The target is a VOC domain-containing protein.

Target sequence: MTKQIFINLAVKDIQKSMDFYTSIGFENNPQFSDDTGKCMVWSDSIFVMLLSHEKFSTFTNKPIADTKSNIAGLFALSVESVEEMNKIMESGLQAGGTEPTELRDYGFMQQRTLEDFDGHTWEVFFMDMSKIPSEE

Starting binder: QKELRRRRALATAYKILSFFLYYVKNPSEKAFDYVLEKVVEELGKDYDPEEIEEVIELFESFRQ

In silico complex, binder last:
């Protein structure tokens, strides 16, 4: 059985955030979603739980970070092509996200960075194995 | 400001190196040289020669 990750993110507007994450390729699982939390599926092993600040606060005694002015995490998402990376980025920008840093192009790898409405930051990247020499 | 920029260069290089080594297990010397060259080329657009020299030293410390 493959190990899984569920990343809990505090968001101010659950429906707006669910629409954003859907636009960039996450799929909502309504069976595990309600007014205080939305389960967003990236793959069979990678999930994001969009939680209201009230719900998120029930799991910790620490204050929730203001991720508009502070970085709490940088989440790297691998994709299968430059075209897929750019589609995700353009969909995220059209949905109201921001691109806080410039494209990085190492030839064998490209990365773009997407920030959501709450300041949660995704590094969308493609590693092109065909461009890396395979022999000595 | 210079120290923060230095740390950013190294952290960026380390992240790229970590991804490279994850995807290309046991890279050849040619693969390692190629990746280092490309990282230096791209980061050199924003970082000065002293910061780039430290990136090179970081990469070389992982060479097998």
């Amino acid at each position: 059985m493959t190990k899984q990750i569920f990343i809990n993110l505090a968001v101010k507007d659950i429906q707006k955030s669910m629409d954003f994450y859907t636009s960039i390729g996450f799929e909502n699982n309504p069976q595990f979603s309600d007014d205080t939390g939305k389960c967003m599926v990236w793959s069979d092993s990678i999930f994001v739980m969009l939680l209201s600040h009230e719900k998120f606060s029930t799991f910790t005694n620490k204050p929730i970070a203001d991720t508009k002015s502070n970085i709490a995490g940088l989440f790297a998402l691998s994709v299968e092509s430059v075209e897929e990376m750019n589609k995700i980025m353009e969909s995220g920008l059209q949905a109201g996200g921001t691109e806080p840093t410039e494209l990085r192009d190492y030839g064998f790898m490209q990365q773009r960075t997407l920030e959501d409405f709450d300041g949660h930051t995704w590094e969308v990247f493609f590693m092109d194995m065909s461009k890396i020499p395979s022999e000595e | 400001q210079k120290e923060l920029r230095r740390r950013r260069a190294l952290a960026t290089a380390y992240k790229i190196l970590s991804f490279f080594l994850y995807y290309v297990k046991n890279p050849s010397e040619k693969a390692f040289d190629y990746v280092l060259e490309k990282v230096v080329e791209e980061l050199g657009k924003d970082y000065d020669p002293e910061e780039i020299e430290e990136v090179i030293e970081l990469f070389e410390s992982f060479r097998q």

All structures and binding outcomes described here are computed predictions, and none comes from an assay.

## Round 1: Y23Q and Y34A

The first swaps replaced two binder tyrosines. Tyr23, on helix 1, lay against the target's Phe125, Met127 and Met129. Tyr34, on helix 2, touched target Phe108, Lys131, Ile132 and Pro133 and hydrogen-bonded to the Lys131 backbone.

The predicted effect was negative, and the starting design remained the incumbent. The variant could not be placed reliably on the target. Losing so much aromatic surface was the likely cause, though neither swap could be singled out.

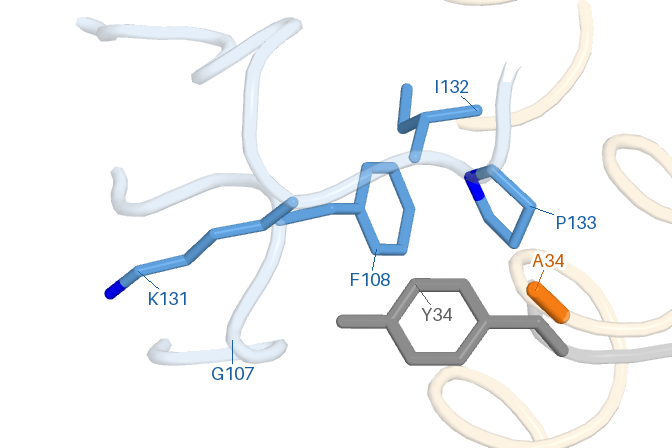
Y34A beside target Phe108, Lys131, Ile132 and Pro133, with the old side chain gray, the new one orange and target residues blue. Each close-up shows one of several predicted models, with close polar atoms joined by dashes; a bond that most other predictions lack is treated as absent in the text.

## Round 2: F20S and E42V

Binder Phe20, on helix 1, rested on target Ile132. Binder Glu42, on helix 2, ran along the target loop from Arg104 to Tyr106, forming a salt bridge with Arg104 and a hydrogen bond to the Asp105 backbone.

The pair was predicted to be harmful and was dropped. No dependable bound structure emerged, perhaps because serine offers little hydrophobic surface and valine cannot make a carboxylate's polar bonds.

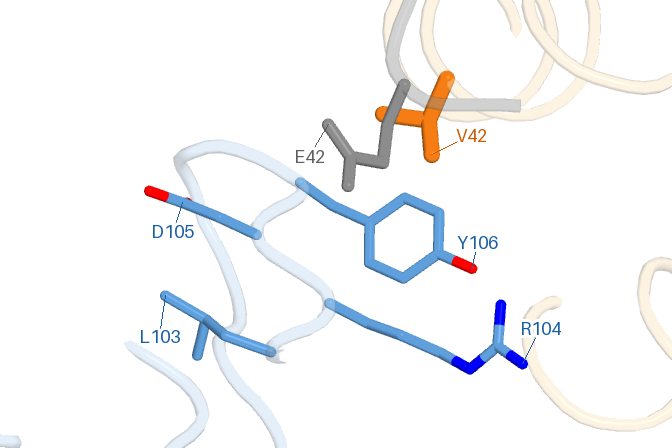
E42V with target Arg104, Asp105 and Tyr106.

## Round 3: I16W, S28N and E42Y

On helix 1, binder Ile16 nestled against target Tyr106, Phe108 and Met109. Ser28, in the binder's loop between helices, grazed target Pro133 and Glu135, while binder Glu42 held the target's Arg104 loop.

This variant was expected to be a weaker binder and was set aside, its placement uncertain. Tryptophan may have crowded the isoleucine's site, and tyrosine lacked the charge to pair with Arg104.

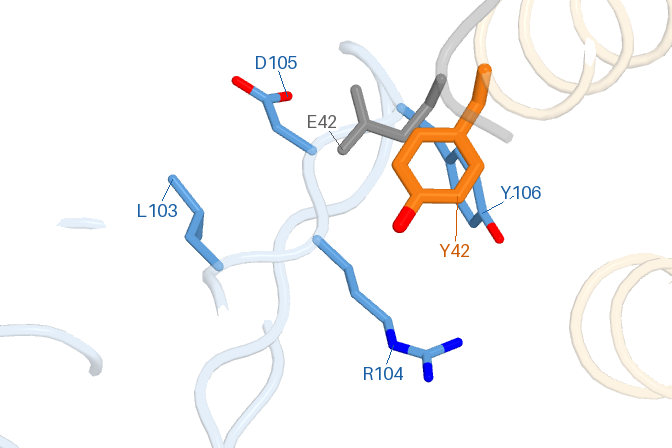
E42Y beside the target loop from Leu103 to Tyr106.

## Round 4: A31L and V35W

Both swaps enlarged residues on the binder's helix 2, where Ala31 brushed target Ile132 and Pro133, and Val35 met target Phe108.

They were predicted to be harmful, so the incumbent stayed. With no trustworthy complex to inspect, I can only suspect that this face of the helix had too little room for the added bulk.

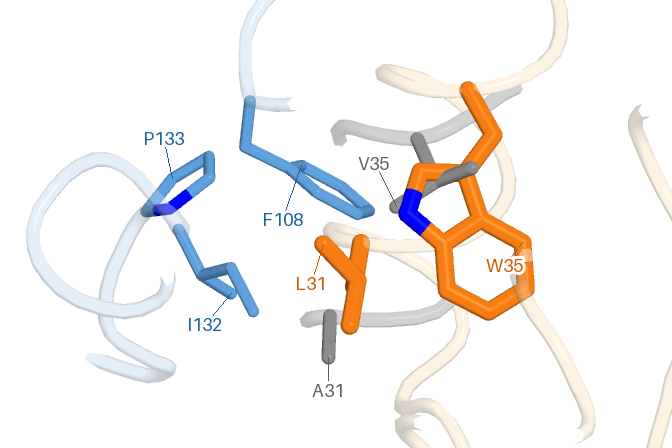
A31L and V35W with target Phe108, Ile132 and Pro133.

## Round 5: S28K and D46E

Binder Ser28 made only glancing contact with target Pro133 and Glu135. Binder Asp46, at the end of helix 2, formed a salt bridge with target Arg104.

The swaps were predicted to be harmless, but offered no gain and were not kept. Lys28 lay against target Glu136, and Glu46 preserved the bridge, while binder Glu42 lost its own bridge to Arg104. Gain and loss may have cancelled.

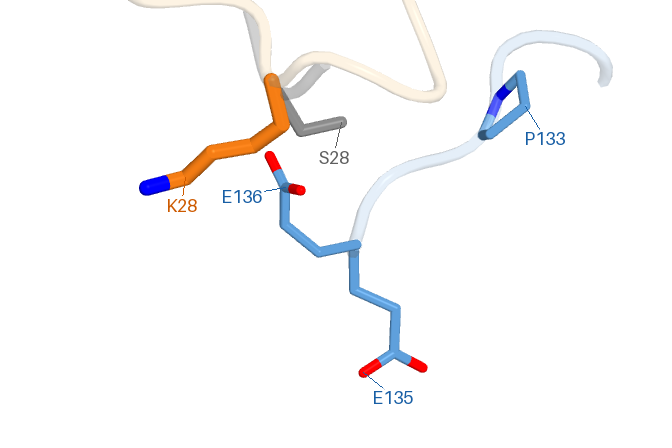
S28K near target Pro133, Glu135 and Glu136.

## Round 6: K15Q and S28N

Lys15, on the binder's helix 1, hydrogen-bonded to target Gln111 and paired with the charge of target Glu123. Binder Ser28 again began at the fringe, by target Pro133 and Glu135.

The predicted effect was neutral, leaving the incumbent in place. Gln15 hydrogen-bonded to Glu123, Asn28 settled against Glu135, and binder Glu42 lost its bridge to target Arg104. An uncharged partner seemed acceptable to Glu123, at least in this combination.

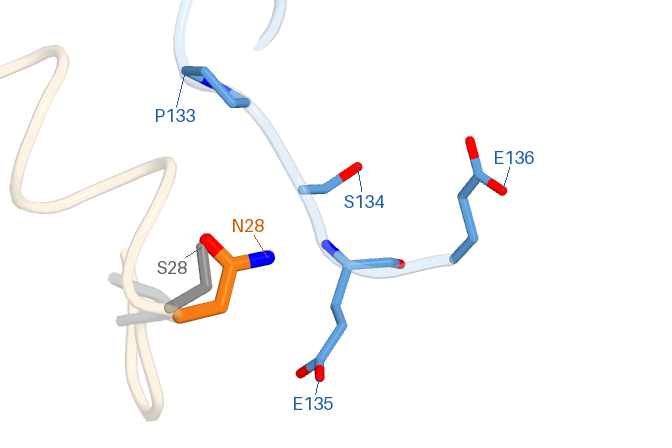
S28N alongside target Pro133 through Glu136.

## Round 7: Y23M and K38E

Binder Tyr23 covered target Phe125, Met127 and Met129, and binder Lys38, on helix 2, stretched across target Tyr106 and Phe108.

A weaker binder was expected, and both swaps were discarded. Met23 kept the tyrosine's partners, but Glu38 reached only Phe108. Binder Glu42 also lost its packing against target Arg104 and its bond to the Asp105 backbone. A new negative charge one helical turn from Glu42 may have unsettled it.

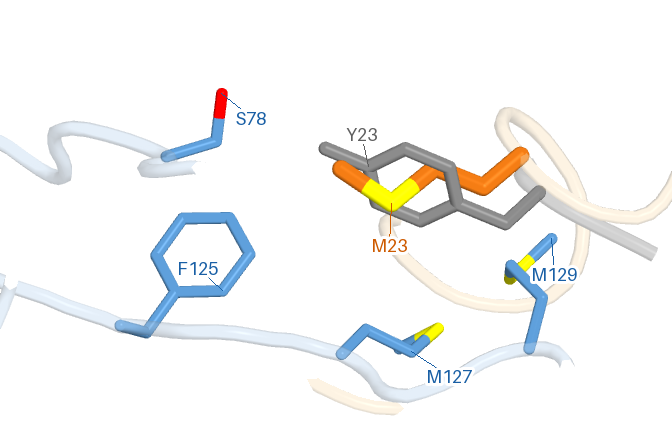
Y23M with target Phe125, Met127 and Met129.

## Round 8: I16W and F20H

These binder positions sat a turn apart on helix 1, Ile16 against target Tyr106, Phe108 and Met109, and Phe20 against target Ile132.

The predicted effect was strongly negative, and the pair was rejected. No reliable binding arrangement was found. Oversizing one side chain while making its neighbour more polar plausibly disrupted the hydrophobic centre of the interface.

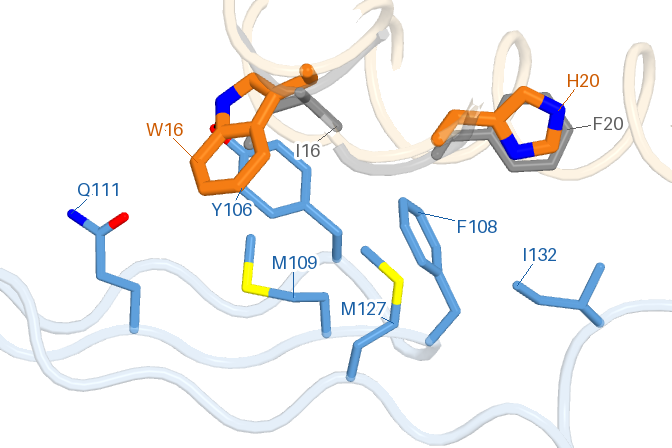
I16W and F20H among target Tyr106, Phe108, Met109 and Ile132.

## Round 9: I16F and V35L

Binder Ile16 and Val35 approached target Phe108 from different helices, with Ile16 also touching target Tyr106 and Met109.

The swaps were predicted to be harmful and went no further. The bound geometry was unresolved, but since both replacements were hydrophobic, size or shape around Phe108 was the likelier problem.

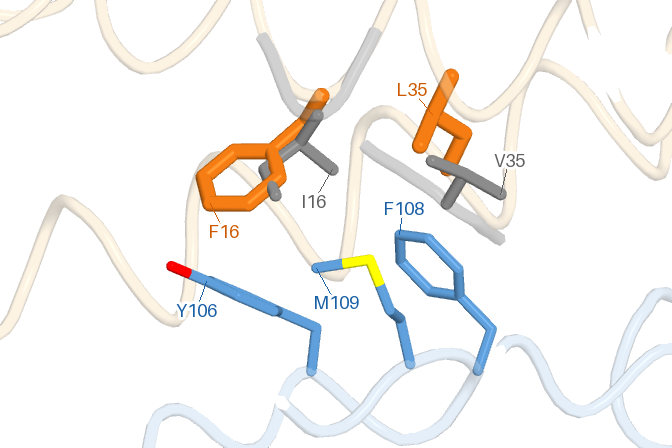
I16F and V35L with target Tyr106, Phe108 and Met109.

## Round 10: A31E and Y47M

Binder Ala31 lightly touched target Ile132 and Pro133. Tyr47, in the binder loop after helix 2, just reached target Arg104.

The incumbent stayed, as the predicted effect was negative. Glu31 pressed against target Ile132 and Ser134, while Met47 made no lasting contact. Placing a carboxylate beside a hydrophobic side chain may have cost more in lost hydration than the contact returned.

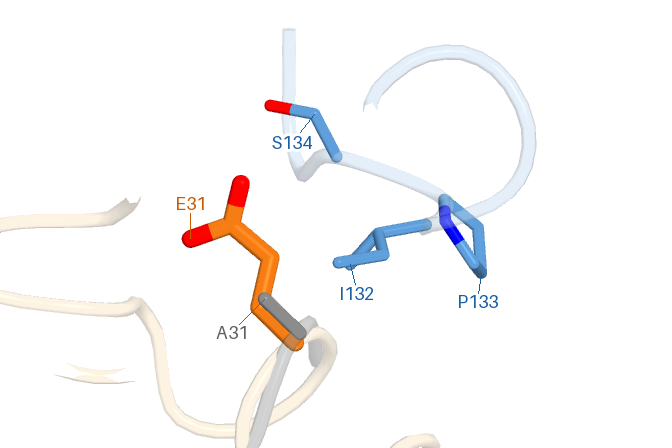
A31E next to target Ile132, Pro133 and Ser134.

## Round 11: S28K, Y34S and V39M

Binder Ser28 skimmed target Pro133 and Glu135. On the binder's helix 2, Tyr34 spanned target Phe108 and Lys131 through Pro133, and Val39 touched Phe108.

The result was expected to be a weaker binder and was not adopted. Lys28 met Glu135, Met39 contacted target Tyr106, and Ser34 retained only Pro133. Binder Glu42 also lost its hold on target Arg104 and its backbone bond to Asp105. As in round 1, removing the Tyr34 ring was a plausible contributor.

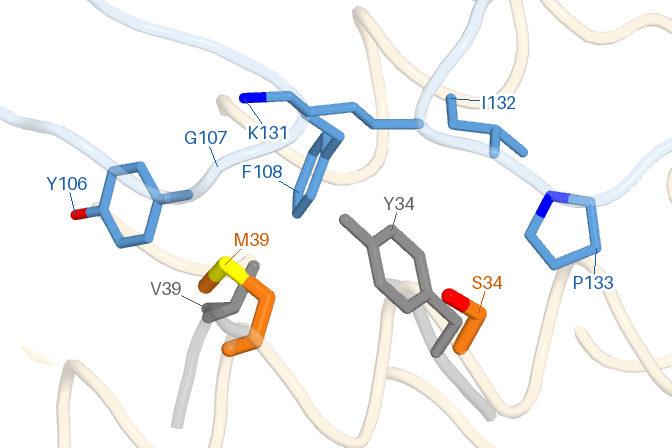
Y34S and V39M with target Tyr106, Phe108 and Lys131 through Pro133.

## Round 12: Y23V and E42K

Binder Tyr23 lay over target Phe125, Met127 and Met129, and binder Glu42 was bonded to target Arg104 and the Asp105 backbone.

Predicted to be harmful, the pair was dropped. It gave no convincing complex. Lysine probably repelled Arg104, and valine may have been too short to cover the methionines. Every variant lacking Glu42 had fared worse, though always with other swaps present.

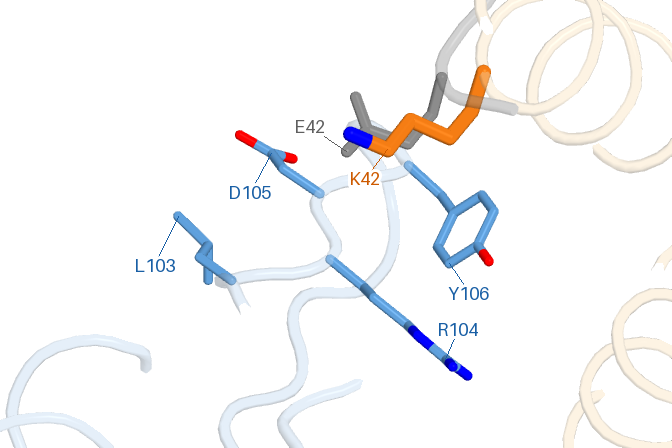
E42K beside target Arg104, Asp105 and Tyr106.

## Round 13: I16V and F19L

Both swaps trimmed hydrophobic residues on the binder's helix 1. Ile16 contacted target Tyr106, Phe108 and Met109, and Phe19 contacted target Met109 and Phe125.

The pair was predicted to be helpful and became the incumbent. Val16 kept Tyr106 and Phe108, and Leu19 kept the phenylalanine's partners. Binder Val39 now lay against Tyr106 instead of Phe108, and binder Asp46 came near the like charge of target Glu102. Smaller side chains may have let the helices seat better, consistent with the setbacks when position 16 was enlarged.

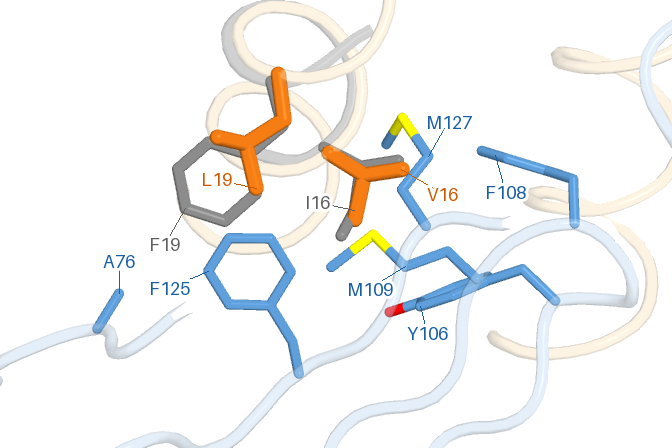
I16V and F19L among target Tyr106, Phe108, Met109 and Phe125.

## Round 14: V24W and V39Y

Binder Val24, just past helix 1, touched target Met129 and Ile132, while binder Val39 rested on target Tyr106.

A much weaker binder was expected, so both valines stayed. The variant had no well-defined position on the target. Large rings probably did not fit where compact valines had sat, though either swap could have been responsible.

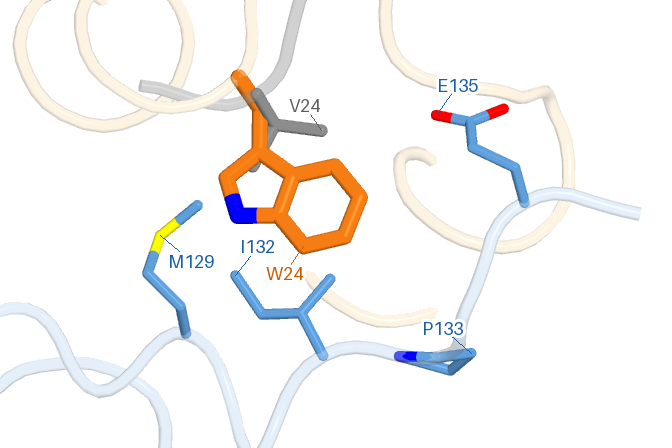
V24W near target Met129, Ile132 and Pro133.

## Round 15: A11G, T12Q and Y23R

All three swaps fell on the binder's helix 1. Ala11 had no consistent target contact, Thr12 grazed target Tyr106, and Tyr23 covered target Phe125, Met127 and Met129.

The predicted effect was positive, and all three were carried forward. Gly11 remained out of contact, Gln12 brushed target Arg104 and Tyr106, and Arg23 lay along Met127 and Met129. Binder Ser28 and Leu43 gained contact with target Glu136 and Tyr106 respectively, while binder Val24 left Met129. Arginine's long stem apparently replaced part of the ring's packing, but the gain could not be assigned to one swap.

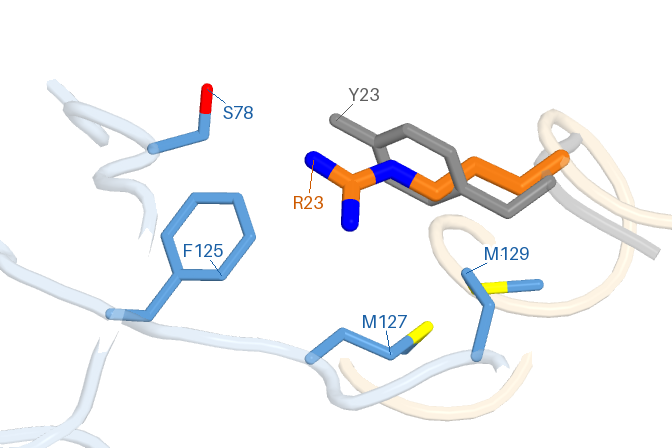
Y23R with target Phe125, Met127 and Met129.

## Round 16: S18D and D48S

Neither binder Ser18, on helix 1, nor binder Asp48, in the loop after helix 2, touched the target consistently.

The swaps were predicted to be helpful and joined the incumbent. The new residues made no steady contact either, although binder Arg7 now lay against target Thr101 and near the like charge of target Arg104. These contacts did not readily explain the gain.

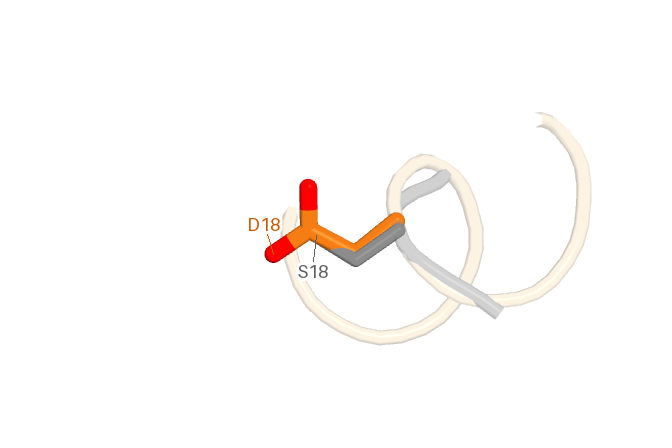
S18D, with no target residue close enough to be drawn.

## Round 17: R7Q and Q12K

Binder Arg7, in the loop before helix 1, touched target Thr101 and formed a salt bridge with target Glu102, despite lying near target Arg104. Binder Gln12 hydrogen-bonded to Arg104.

The predicted effect was negative, and the incumbent held. Gln7 fell out of steady contact, Lys12 put a positive charge against Arg104, and binder Leu43 lost target Arg104 and Tyr106. Trading attractive polar contacts for repulsion was the likely cost.

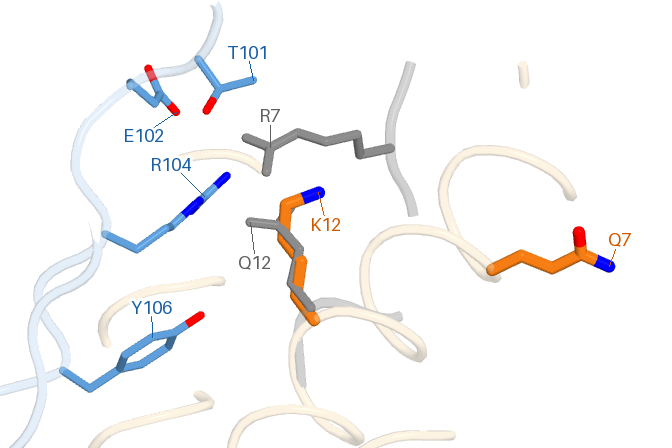
Q12K and R7Q with target Thr101, Glu102, Arg104 and Tyr106.

## Round 18: V35M, V39Y and D46E

Along the binder's helix 2, Val35 met target Phe108, Val39 met target Tyr106, and Asp46 bridged to target Arg104 close to Glu102.

This set was predicted to be very harmful and was rejected. The replacements kept Phe108, Tyr106 and Arg104, but binder Arg7 lost target Thr101, and binder Gln12 moved its hydrogen bond from Arg104 to Tyr106. Binder Phe20 and Val24 gained target Phe108 and Met129 respectively. Since D46E had been tolerated in round 5, I suspect the bulkier residues shifted the binder into a poorer fit.

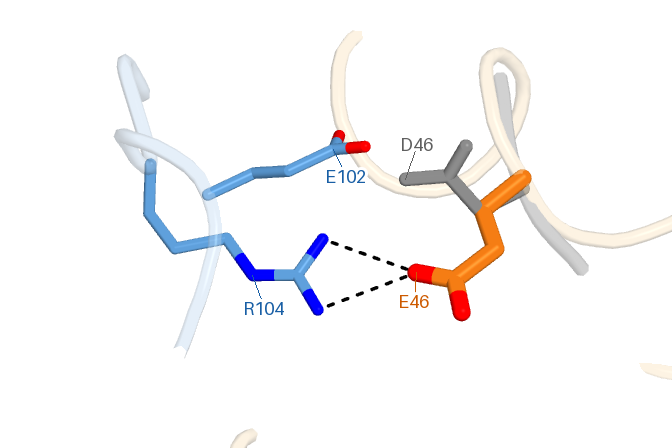
D46E with target Glu102 and Arg104.

## Round 19: R7V, S28L and K38E

Binder Arg7 engaged target Thr101 and Glu102, binder Ser28 skirted target Pro133 and Glu135, and binder Lys38 lay across target Tyr106 and Phe108.

The variant was expected to be a far weaker binder and was discarded. No credible bound structure was obtained. Removing two positive charges and adding a negative one may have suited the target's acidic loops poorly.

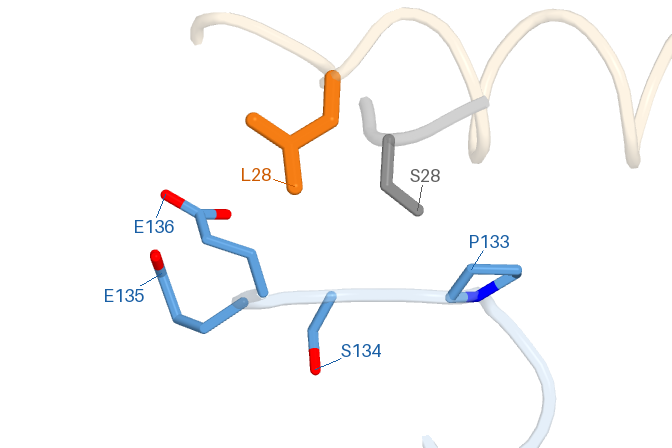
S28L alongside target Pro133 through Glu136.

## The final design and what the predictions favor

The best design was the incumbent from round 16, carrying A11G, T12Q, I16V, S18D, F19L, Y23R and D48S. It was expected to be a far stronger binder than the start, and its interface was modelled with confidence.

Final binder: QKELRRRRALGQAYKVLDLFLYRVKNPSEKAFDYVLEKVVEELGKDYSPEEIEEVIELFESFRQ

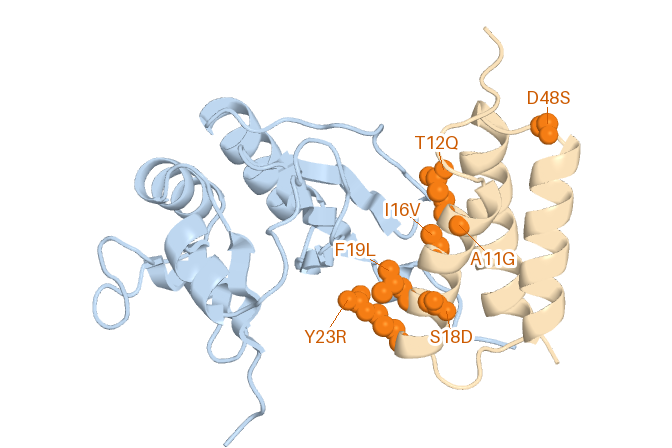
The whole final complex, with the target pale blue, the binder pale orange and side chains that differ from the start as orange spheres.

The predictions favor compact hydrophobic side chains against the target's Tyr106, Phe108, Met109 and Phe125: valine at binder positions 16, 35 and 39, and leucine at 19 and 43. Around them, they favor keeping the binder's aromatic Phe20 and Tyr34 against target Ile132, its Lys38 across the target's Tyr106 and Phe108 rings, and a long side chain such as Arg23 over target Met127 and Met129.

The target's Arg104 appears best served by acidic or neutral polar partners, here binder Glu42, Asp46 and Gln12. Binder Arg7 and Lys15 complement target Glu102 and Glu123, although glutamine seemed tolerable at 15. Because swaps always came in groups, each preference remains an inference. Taken together, the predictions argue against adding bulk at binder positions 16, 24, 31, 35 and 39, removing the rings at 20 and 34, placing an acid at 31 or 38, or bringing a lysine up to target Arg104.